# Tuning a helical minibinder against CMP-N-acetylneuraminic acid synthetase

A surface that mixes oily side chains with charged ones poses an awkward chemical problem. A binder gains by shielding the nonpolar groups from water, but it pays for any charge it buries without a partner. The site considered here, on CMP-N-acetylneuraminic acid synthetase from the Terrabacteria group, was such a surface, with phenylalanine and leucine lying among acidic and basic residues.

Target sequence, possibly one domain of the enzyme: MITTAIMPIKLTNERFPGKNTKLLGDKPLLQYELDSLLQLEMLDSVNVYCSDETVCSYLPANARFVKRPEYLDLPTSNFTQIFDSFMKEVDSDIYVYAHATAPFITSETMRQCIEAVASGKYDSAFCAVKIQDYLWQDGEPLNFDPTNVPRSQDLKPIYRETSGVYVFTREAYEKCHRRIGLNPFVKEVTFKEAVDINNPEDFRLAEALLDLDV

Starting binder, 66 residues with two helices: MTRDERLERLREQADASLDTLKAAIRAHKAGGGDPDTQADIERAIERLQLLMKLIRDAEDDEDDDD

Computed backbone of the complex, before any changes:
């Protein structure tokens, strides 16, 4: 069973110029999640999907460069367009779609997601943070009885999807054209792992968390 | 309030929230991993993430995952 990781990268980010190559601590942002992927022996390849060959100077050993068409750098390009293009270049049974903007996703989290999908029990996997708080929607409680309010630790948890890594089978993608299929494994992650970097303020958050062991 | 004024307020609140997070992290390390200080870190992260989303929405920009 072939398992392939893809990290889409563009170096022309308008909102946060240079974010993928900016030093987070002592190494570029993009290297954090790549280093975690490269620890996973079950991955047959780790591929950086980028239109700009200058990214190669930032790649750790054993990461592969796969050239992506420049038109996919447009802000309107979506997951399906990028991934359909990648599939034409690299065939696999299982794909791991990893965003450089989630530097703190651990190898262990990735391993559990991959193993869950490889077992055949789940068609996909994604990460989520537990929200255990008093939540309301449309004037109604979502997760508690308002006439008998529980302690916060006894609340029914709700999970918020994070965007750091997705694992899915080729078959699940071909059926649904989504990175989350009909039978996903939900991996609970820490608040540090859930950090996603889209603007300079997110980057400052990541800097504050670098040495925190959670 | 103008768009620029709203963004300035939001960025000021984000700066203050980042300082709160840094203080909570220092207290957590000094307290040996106390659950109360861990909860303070989590709340500070959540507030900062909300402020960052509000800034993105006010700029009318899409997230850029790659």
């Amino acid at each position: 069973m072939i398992t392939t990781a893809i990290m889409p990268i563009k170096l022309t980010n308008e909102r946060f110029p240079g974010k993928n190559t900016k030093l987070l601590g002592d190494k570029p942002l993009l290297q954090y999640e790549l280093d975690s992927l490269l620890q996973l022996e079950m991955l047959d390849s780790v591929n950086v999907y980028c239109s700009d060959e200058t990214v190669c100077s930032y790649l750790p050993a054993n990461a592969r460069f796969v050239k992506r068409p420049e038109y996919l750098d447009l802000p309107t390009s979506n997951f399906t367009q990028i991934f359909d293009s990648f599939m034409k270049e690299v065939d696999s049974d299982i794909y791991v779609y990893a965003h450089a903007t989630a530097p703190f996703i651990t190898s262990e989290t990735m391993r559990q997601c991959i193993e869950a999908v490889a077992s055949g029990k789940y068609d996909s996997a994604f990460c989520a943070v537990k929200i255990q708080d008093y939540l309301w929607q449309d004037g109604e409680p979502l997760n508690f009885d308002p006439t008998n309010v529980p302690r916060s630790q006894d609340l029914k948890p709700i999970y918020r999807e994070t965007s750091g890594v997705y694992v899915f089978t080729r078959e699940a993608y071909e059926k649904c054209h989504r990175r989350i299929g009909l039978n996903p494994f939900v991996k609970e992650v820490t608040f540090k792992e859930a950090v996603d970097i889209n603007n300079p303020e997110d980057f400052r958050l990541a800097e504050a968390l670098l040495d925190l062991d959670v | 309030m103008t768009r620029d004024e709203r963004l300035e307020r939001l960025r000021e609140q984000a700066d203050a929230s980042l300082d709160t997070l840094k203080a909570a992290i220092r207290a957590h390390k000094a307290g040996g991993g106390d659950p109360d200080t861990q909860a303070d870190i989590e709340r500070a992260i959540e507030r900062l993430q909300l402020l960052m989303k509000l800034i993105r929405d006010a700029e009318d920009d899409e997230d850029d995952d790659d």

Every complex described here was modelled, and every binding outcome is a prediction rather than a measurement. Each variant was built on the baseline, meaning the best design so far, and compared with it. The starting design served as the initial baseline, although it could not be placed on the target with confidence.

## Along the binder's helices and acidic tail

The Arg56Gln variant, altered in the binder's second helix, was predicted to be equivalent to the baseline. The mutation removed a positive charge while keeping a polar side chain. Neither design had a reliable binding position, so there were no contacts to compare, and Arg56 stayed.

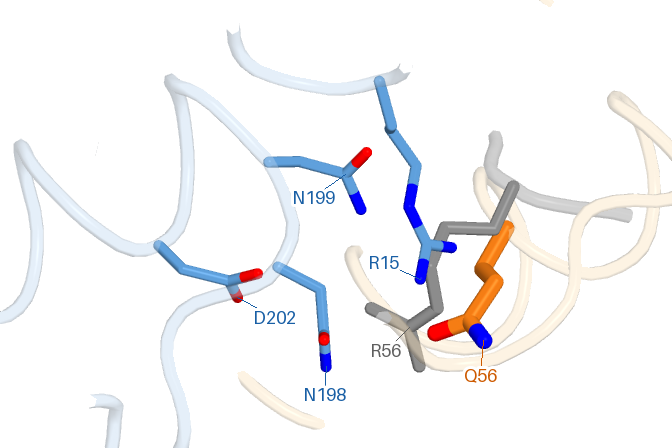
Arg56Gln with the target's Arg15, Asn198, Asn199 and Asp202; close-ups show the old side chain in gray, the new one in orange and target residues in blue. In every panel, a dashed line is a polar contact in that particular model; the text follows the consensus of the predictions, so the two can differ.

Glu42Pro, in the same helix, left an equally good binder by prediction. Proline lacks a backbone NH and usually disturbs a helix, but with both complexes uncertain, the tie said little about whether this position tolerated it. The mutation was not kept.

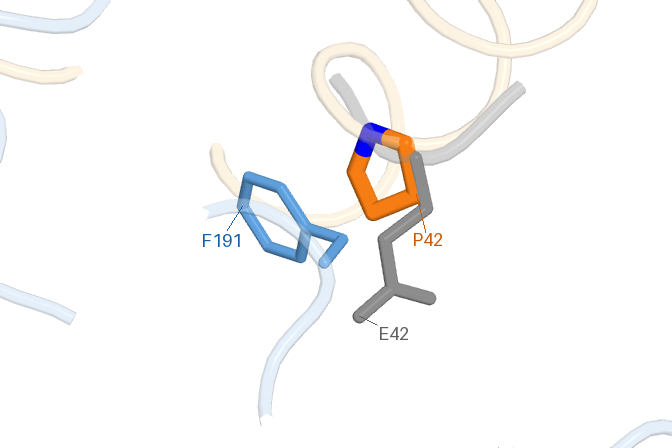
Glu42Pro with the target's Phe191.

Given Ile45Asn and Asp64Pro together, binding was expected to diminish. One replaced a hydrophobic side chain in the second helix with a small polar one, and the other put proline near that helix's end. Either might have been responsible, and no dependable pose was available to decide between them. Both were discarded.

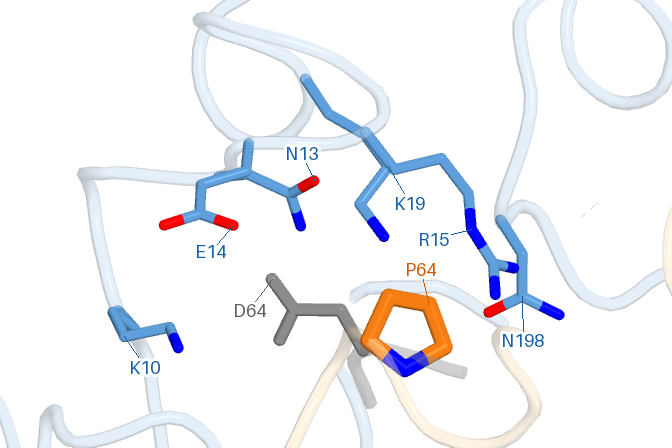
Asp64Pro with target residues including Asn13, Glu14, Arg15 and Asn198.

Following Glu59Leu, the modelled complex was about as stable as before. Trading an acid for a hydrophobic group late in the second helix did not settle the binder on the target, and the baseline stood.

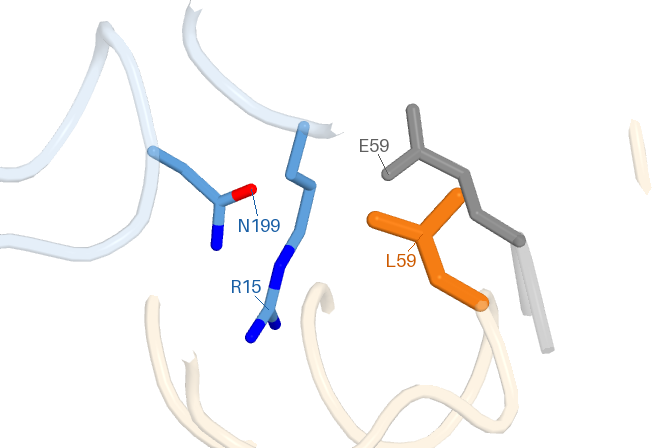
Glu59Leu with the target's Arg15 and Asn199.

Glu42Gln was likely a wash, according to the prediction. Glutamine kept the size of glutamate without its charge, but the binder's placement remained uncertain, and Glu42 was retained.

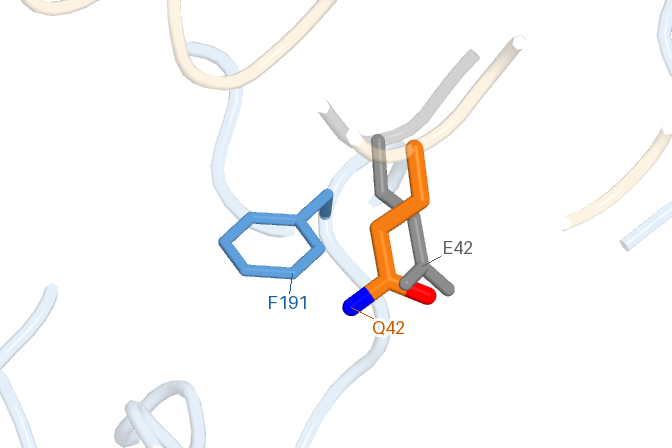
Glu42Gln with the target's Phe191.

Predicted binding after Leu18Lys, in the first helix, was weaker. Lysine put a charge where there had been only hydrocarbon, which may have spoiled a surface useful for packing. Without a trustworthy pose for either design, that remained an inference. Leu18 stayed.

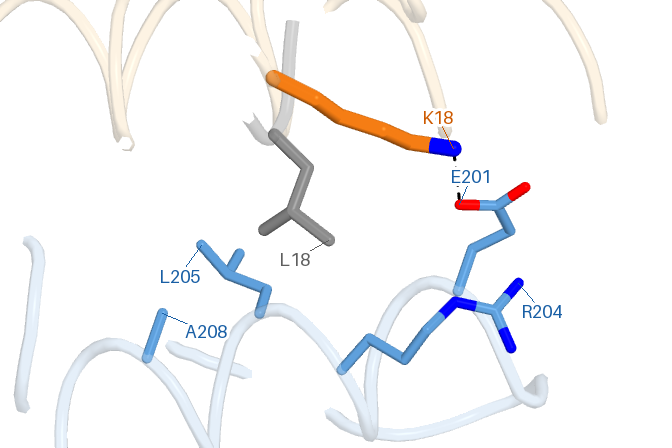
Leu18Lys with the target's Glu201, Arg204, Leu205 and Ala208.

A variant combining Glu42Gln, Ile55Leu and Asp66Glu was computed to be level with the baseline. These were modest changes, two in the second helix and one at the tip of the tail. The binder still had no clear position on the target, and none was carried forward.

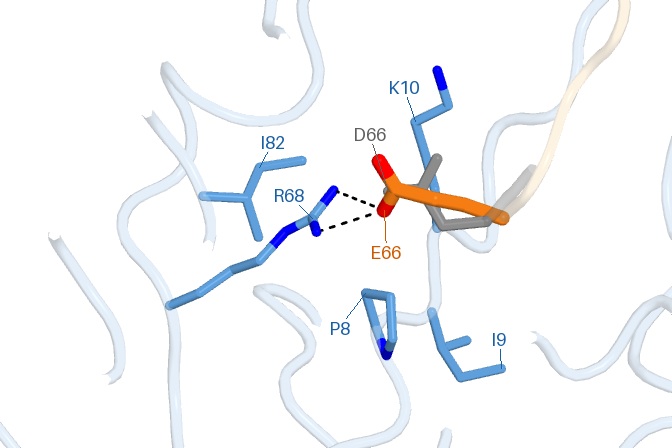
Asp66Glu with the target's Pro8, Ile9, Lys10, Arg68 and Ile82.

## The target helix bearing Glu201 and Arg204

Met52Ile, in the binder's second helix, gave a far stronger predicted binder. The complex now had a well-defined pose, with Ile52 lying against the target's Glu201 and Asp202. Acidic residues have nonpolar carbons beneath their charged tips, and a hydrophobic side chain can rest on these. Isoleucine is branched close to the backbone and less flexible than methionine, so it plausibly offered a firmer shape to pack against. This variant became the baseline.

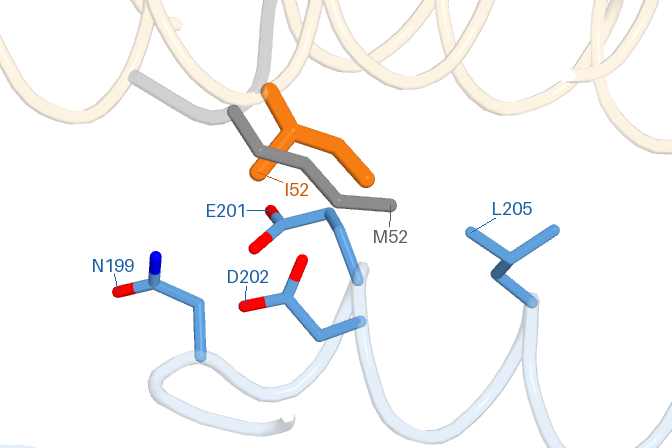
Met52Ile with the target's Asn199, Glu201, Asp202 and Leu205.

With Leu18Asp, the model expected greatly diminished binding. The binder's Leu18 had packed against the target's Arg204, and with aspartate the whole pose became uncertain. An acid might seem a natural partner for arginine, but aspartate is short, costly to bury and a poor helix former. Since lysine had also fared worse here, the position appeared to need nonpolar packing more than a charge of either sign. Leucine was retained.

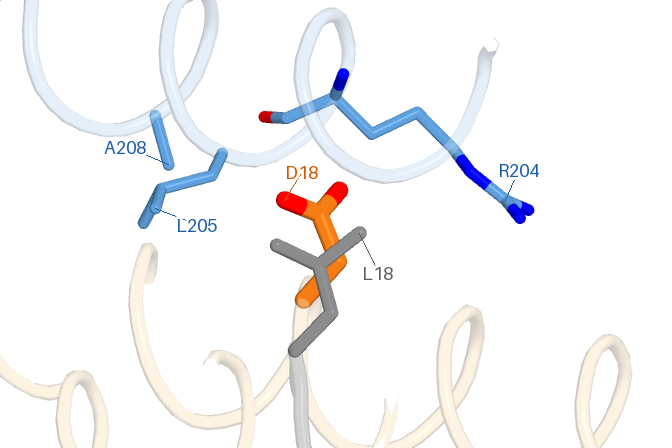
Leu18Asp with the target's Arg204, Leu205 and Ala208.

After Asp64Ala, the complex was predicted to be equally stable. Neither side chain touched the target consistently from this far end of the second helix, which probably explained why the lost charge mattered so little. The baseline was unchanged.

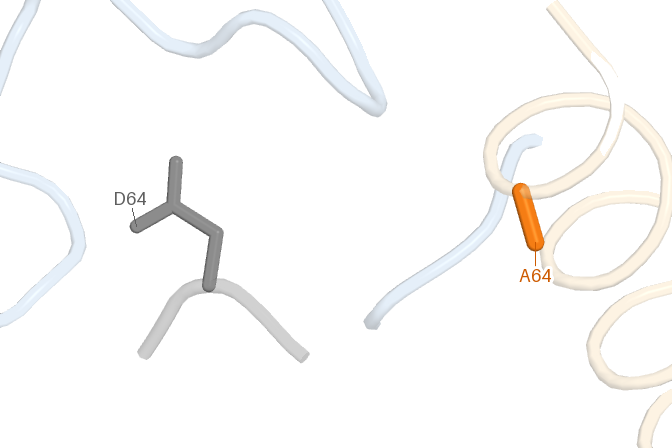
Asp64Ala, with the old binder laid onto the new pose and no target residue near enough to be drawn.

## From the target's Asp202 to its terminal loop

Lys29Arg with Ile41Met came out as a probable wash in the modelling. In the first helix, Lys29 had only grazed the target's Asp211, whereas arginine hydrogen-bonded to that residue's backbone. In the second helix, Ile41 had touched the target's Phe191 and Leu212, whereas methionine reached only Leu212. The gain and loss may have cancelled, or both may have been minor. Neither mutation was kept.

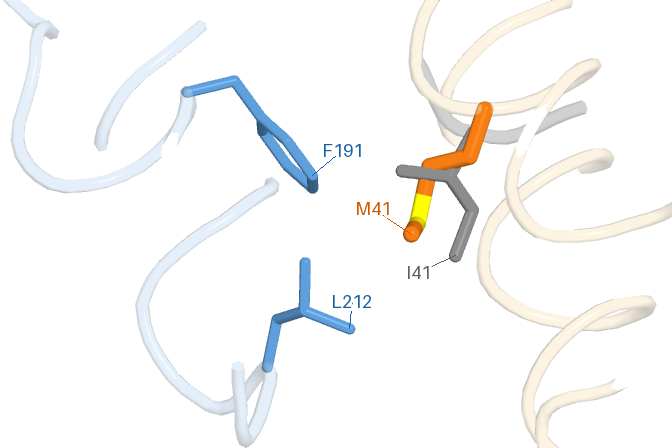
Ile41Met with the target's Phe191 and Leu212.

Binding after Ile52Asp and Asp66Glu was predicted to be much weaker. The binder's Ile52 had rested on the target's Glu201 and Asp202, while Asp66 had made no lasting contact, and the variant could no longer be docked reliably. The mutations were not separated, but the chemistry suggested a problem at position 52, where an acid would replace packing with repulsion. Both were rejected.

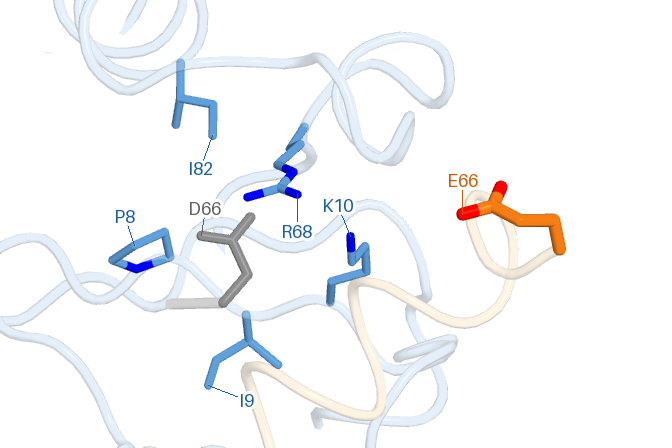
Asp66Glu, with the variant laid onto the earlier design's pose, shown with the target's Pro8, Ile9, Lys10, Arg68 and Ile82.

The Ile52Leu variant was predicted to bind worse than the baseline. Leucine still packed against the target's Glu201 and Asp202, so the contacts alone did not explain the drop. The two side chains are isomers that branch at different carbons. Together with the methionine result, this suggested that shape mattered here as well as hydrophobicity. Ile52 stayed.

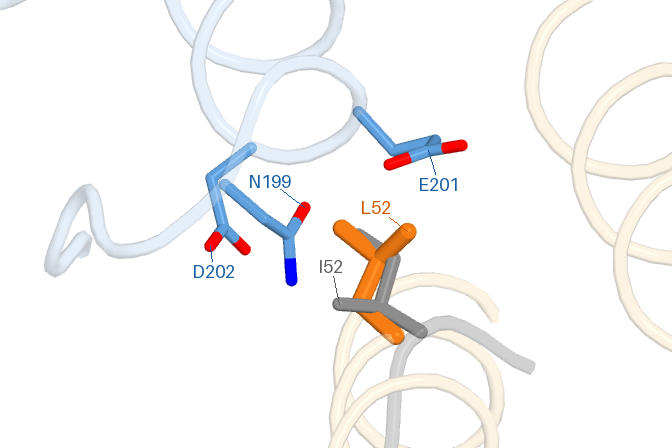
Ile52Leu with the target's Asn199, Glu201 and Asp202.

Lys29His and Gln49Met together made for a stronger predicted binder. His29 only brushed the target's Asp211, as lysine had. In the second helix, Gln49 had lain against the target's Leu205, while methionine packed against Phe191 and Ala194, a nonpolar patch suited to its flexible, oily chain.

Contacts shifted elsewhere too. The binder's Leu21, Lys22 and Glu46 gained packing against the target's Leu209, Ala208 and Phe191, respectively, while its Ile25 lost Ala208 and its Ile41 lost Phe191. Better hydrophobic packing was a plausible explanation, though neither mutation was tested alone. Both entered the baseline.

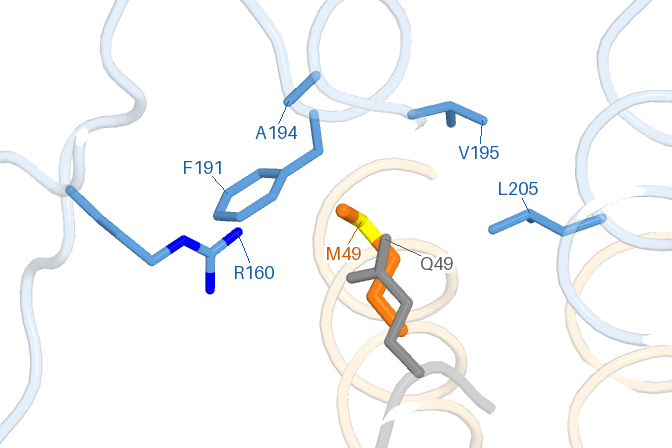
Gln49Met with the target's Arg160, Phe191, Ala194, Val195 and Leu205.

## Around the target's Arg15 and Arg204

Given Arg56Ile, expected binding fell sharply. The binder's Arg56 had sat close to the target's Arg15, an apparently unfavorable pairing of like charges, yet replacing it left no convincing pose. That contact did not account for the result. Perhaps isoleucine was too short and nonpolar for this charged edge, which also held the target's Asp202. The earlier tie with glutamine was no contradiction, since that baseline had no defined pose to lose. Arg56 was retained.

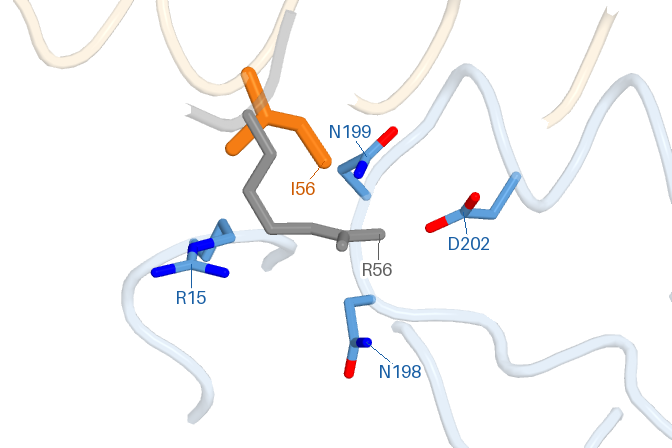
Arg56Ile with the target's Arg15, Asn198, Asn199 and Asp202.

Following Ala14Val, in the first helix, the modelled complex was more stable. Alanine had made no consistent contact, whereas valine just reached the target's Arg204. Its extra methyl groups may have extended the nonpolar surface beside the binder's Leu18, though so light a touch was only a partial explanation. Val14 joined the baseline.

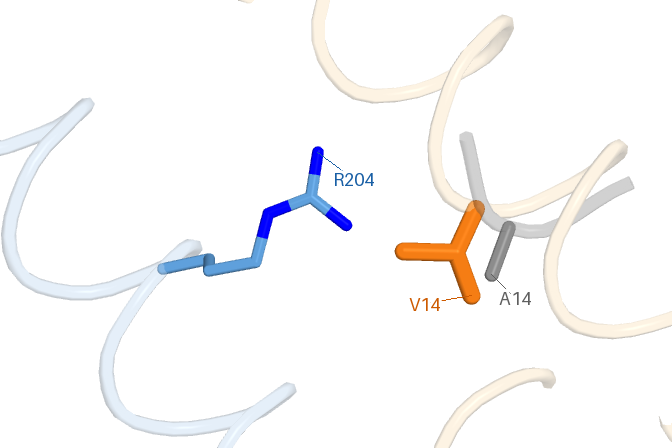
Ala14Val with the target's Arg204.

## The patch around the target's Phe191

Glu46Leu with Asp60Glu, both in the second helix, was predicted to make no real difference. Leu46 kept the packing against the target's Phe191 and removed the like-charge pairing of Glu46 with the target's Asp133. Position 60 stayed out of steady contact. However, the binder's Glu42 lost its hydrogen bond to the Phe191 backbone, and its Ile45 lost contact with the target's Lys192. These losses may have offset any electrostatic relief, and the baseline stood.

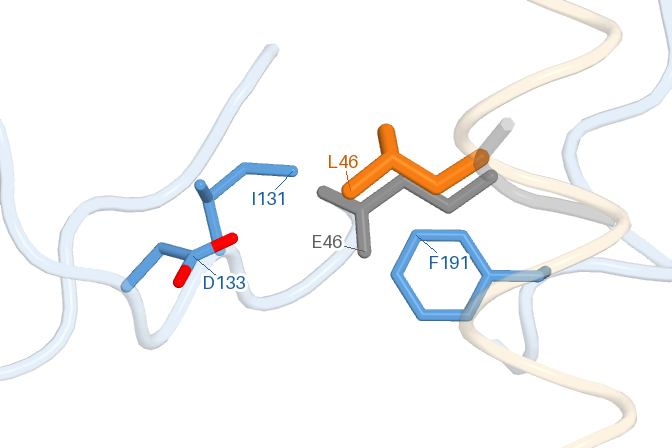
Glu46Leu with the target's Ile131, Asp133 and Phe191.

Computed binding after Ile41Val, Glu42Asp and Glu46Gln, all in the second helix, was stronger. The smaller Val41 still touched the target's Leu212. Asp42 packed against the target's Phe191 but lacked the backbone hydrogen bond that glutamate had made. Gln46 also packed against Phe191, without a charge to oppose the target's Asp133. Elsewhere, the binder's Ile45 lost contact with Lys192 and its Met49 with Phe191.

Relief of repulsion may have helped, but the Leu46 variant had removed the same charge without a net gain. The contacts therefore did not fully explain the improvement, and no single mutation could be credited. All three were kept.

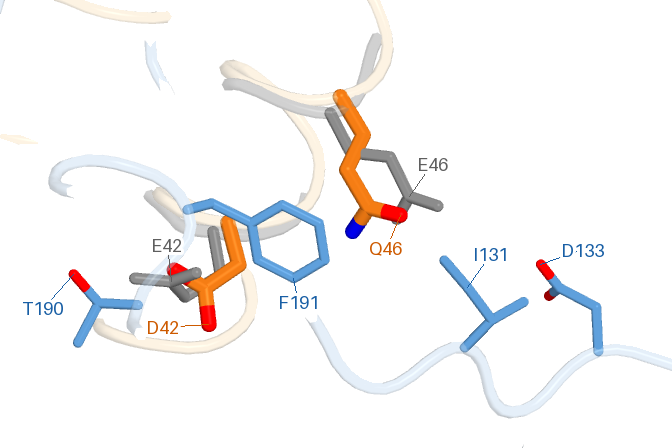
Glu46Gln and Glu42Asp with the target's Ile131, Asp133, Thr190 and Phe191.

## The interface as a whole

That variant was the best design overall. It carried Ala14Val, Lys29His, Ile41Val, Glu42Asp, Glu46Gln, Gln49Met and Met52Ile, had a confidently modelled interface, and was predicted to bind far better than the start.

Final sequence: MTRDERLERLREQVDASLDTLKAAIRAHHAGGGDPDTQADVDRAIQRLMLLIKLIRDAEDDEDDDD

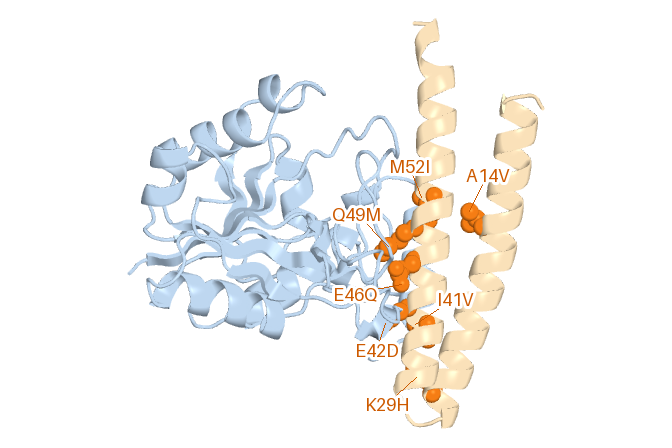
The whole final complex, with the target in pale blue, the binder in pale orange and side chains that differ from the start as orange spheres.

The predictions favored a hydrophobic face spanning both binder helices. The binder's Leu21, Ile25, Val41, Ile45 and Leu48 covered the target's Phe191, Leu205, Leu209 and Leu212, while its Met49 lay against Ala194 and Val195. The clearest preferences were for isoleucine at binder position 52, against the target's Glu201, Asp202 and Leu205, and leucine at position 18, against Arg204. Valine was preferred to alanine at position 14.

Polar groups completed the modelled interface. The binder's Arg11, Asp15 and Arg56 formed salt bridges with the target's Glu201, Arg204 and Asp202, respectively, and its His29 hydrogen-bonded to the Asp211 backbone. Of these, only Arg56 was shown by a lone mutation to matter in the predictions. A neutral residue at binder position 46 avoided repulsion from the target's Asp133, although the binder's Glu59 remained near the like-charged Glu201.

On this target, the predictions favored well-fitted nonpolar side chains bordered by complementary charges. They argued against a charge at binder position 18, methionine, leucine or probably aspartate at position 52, and isoleucine in place of Arg56.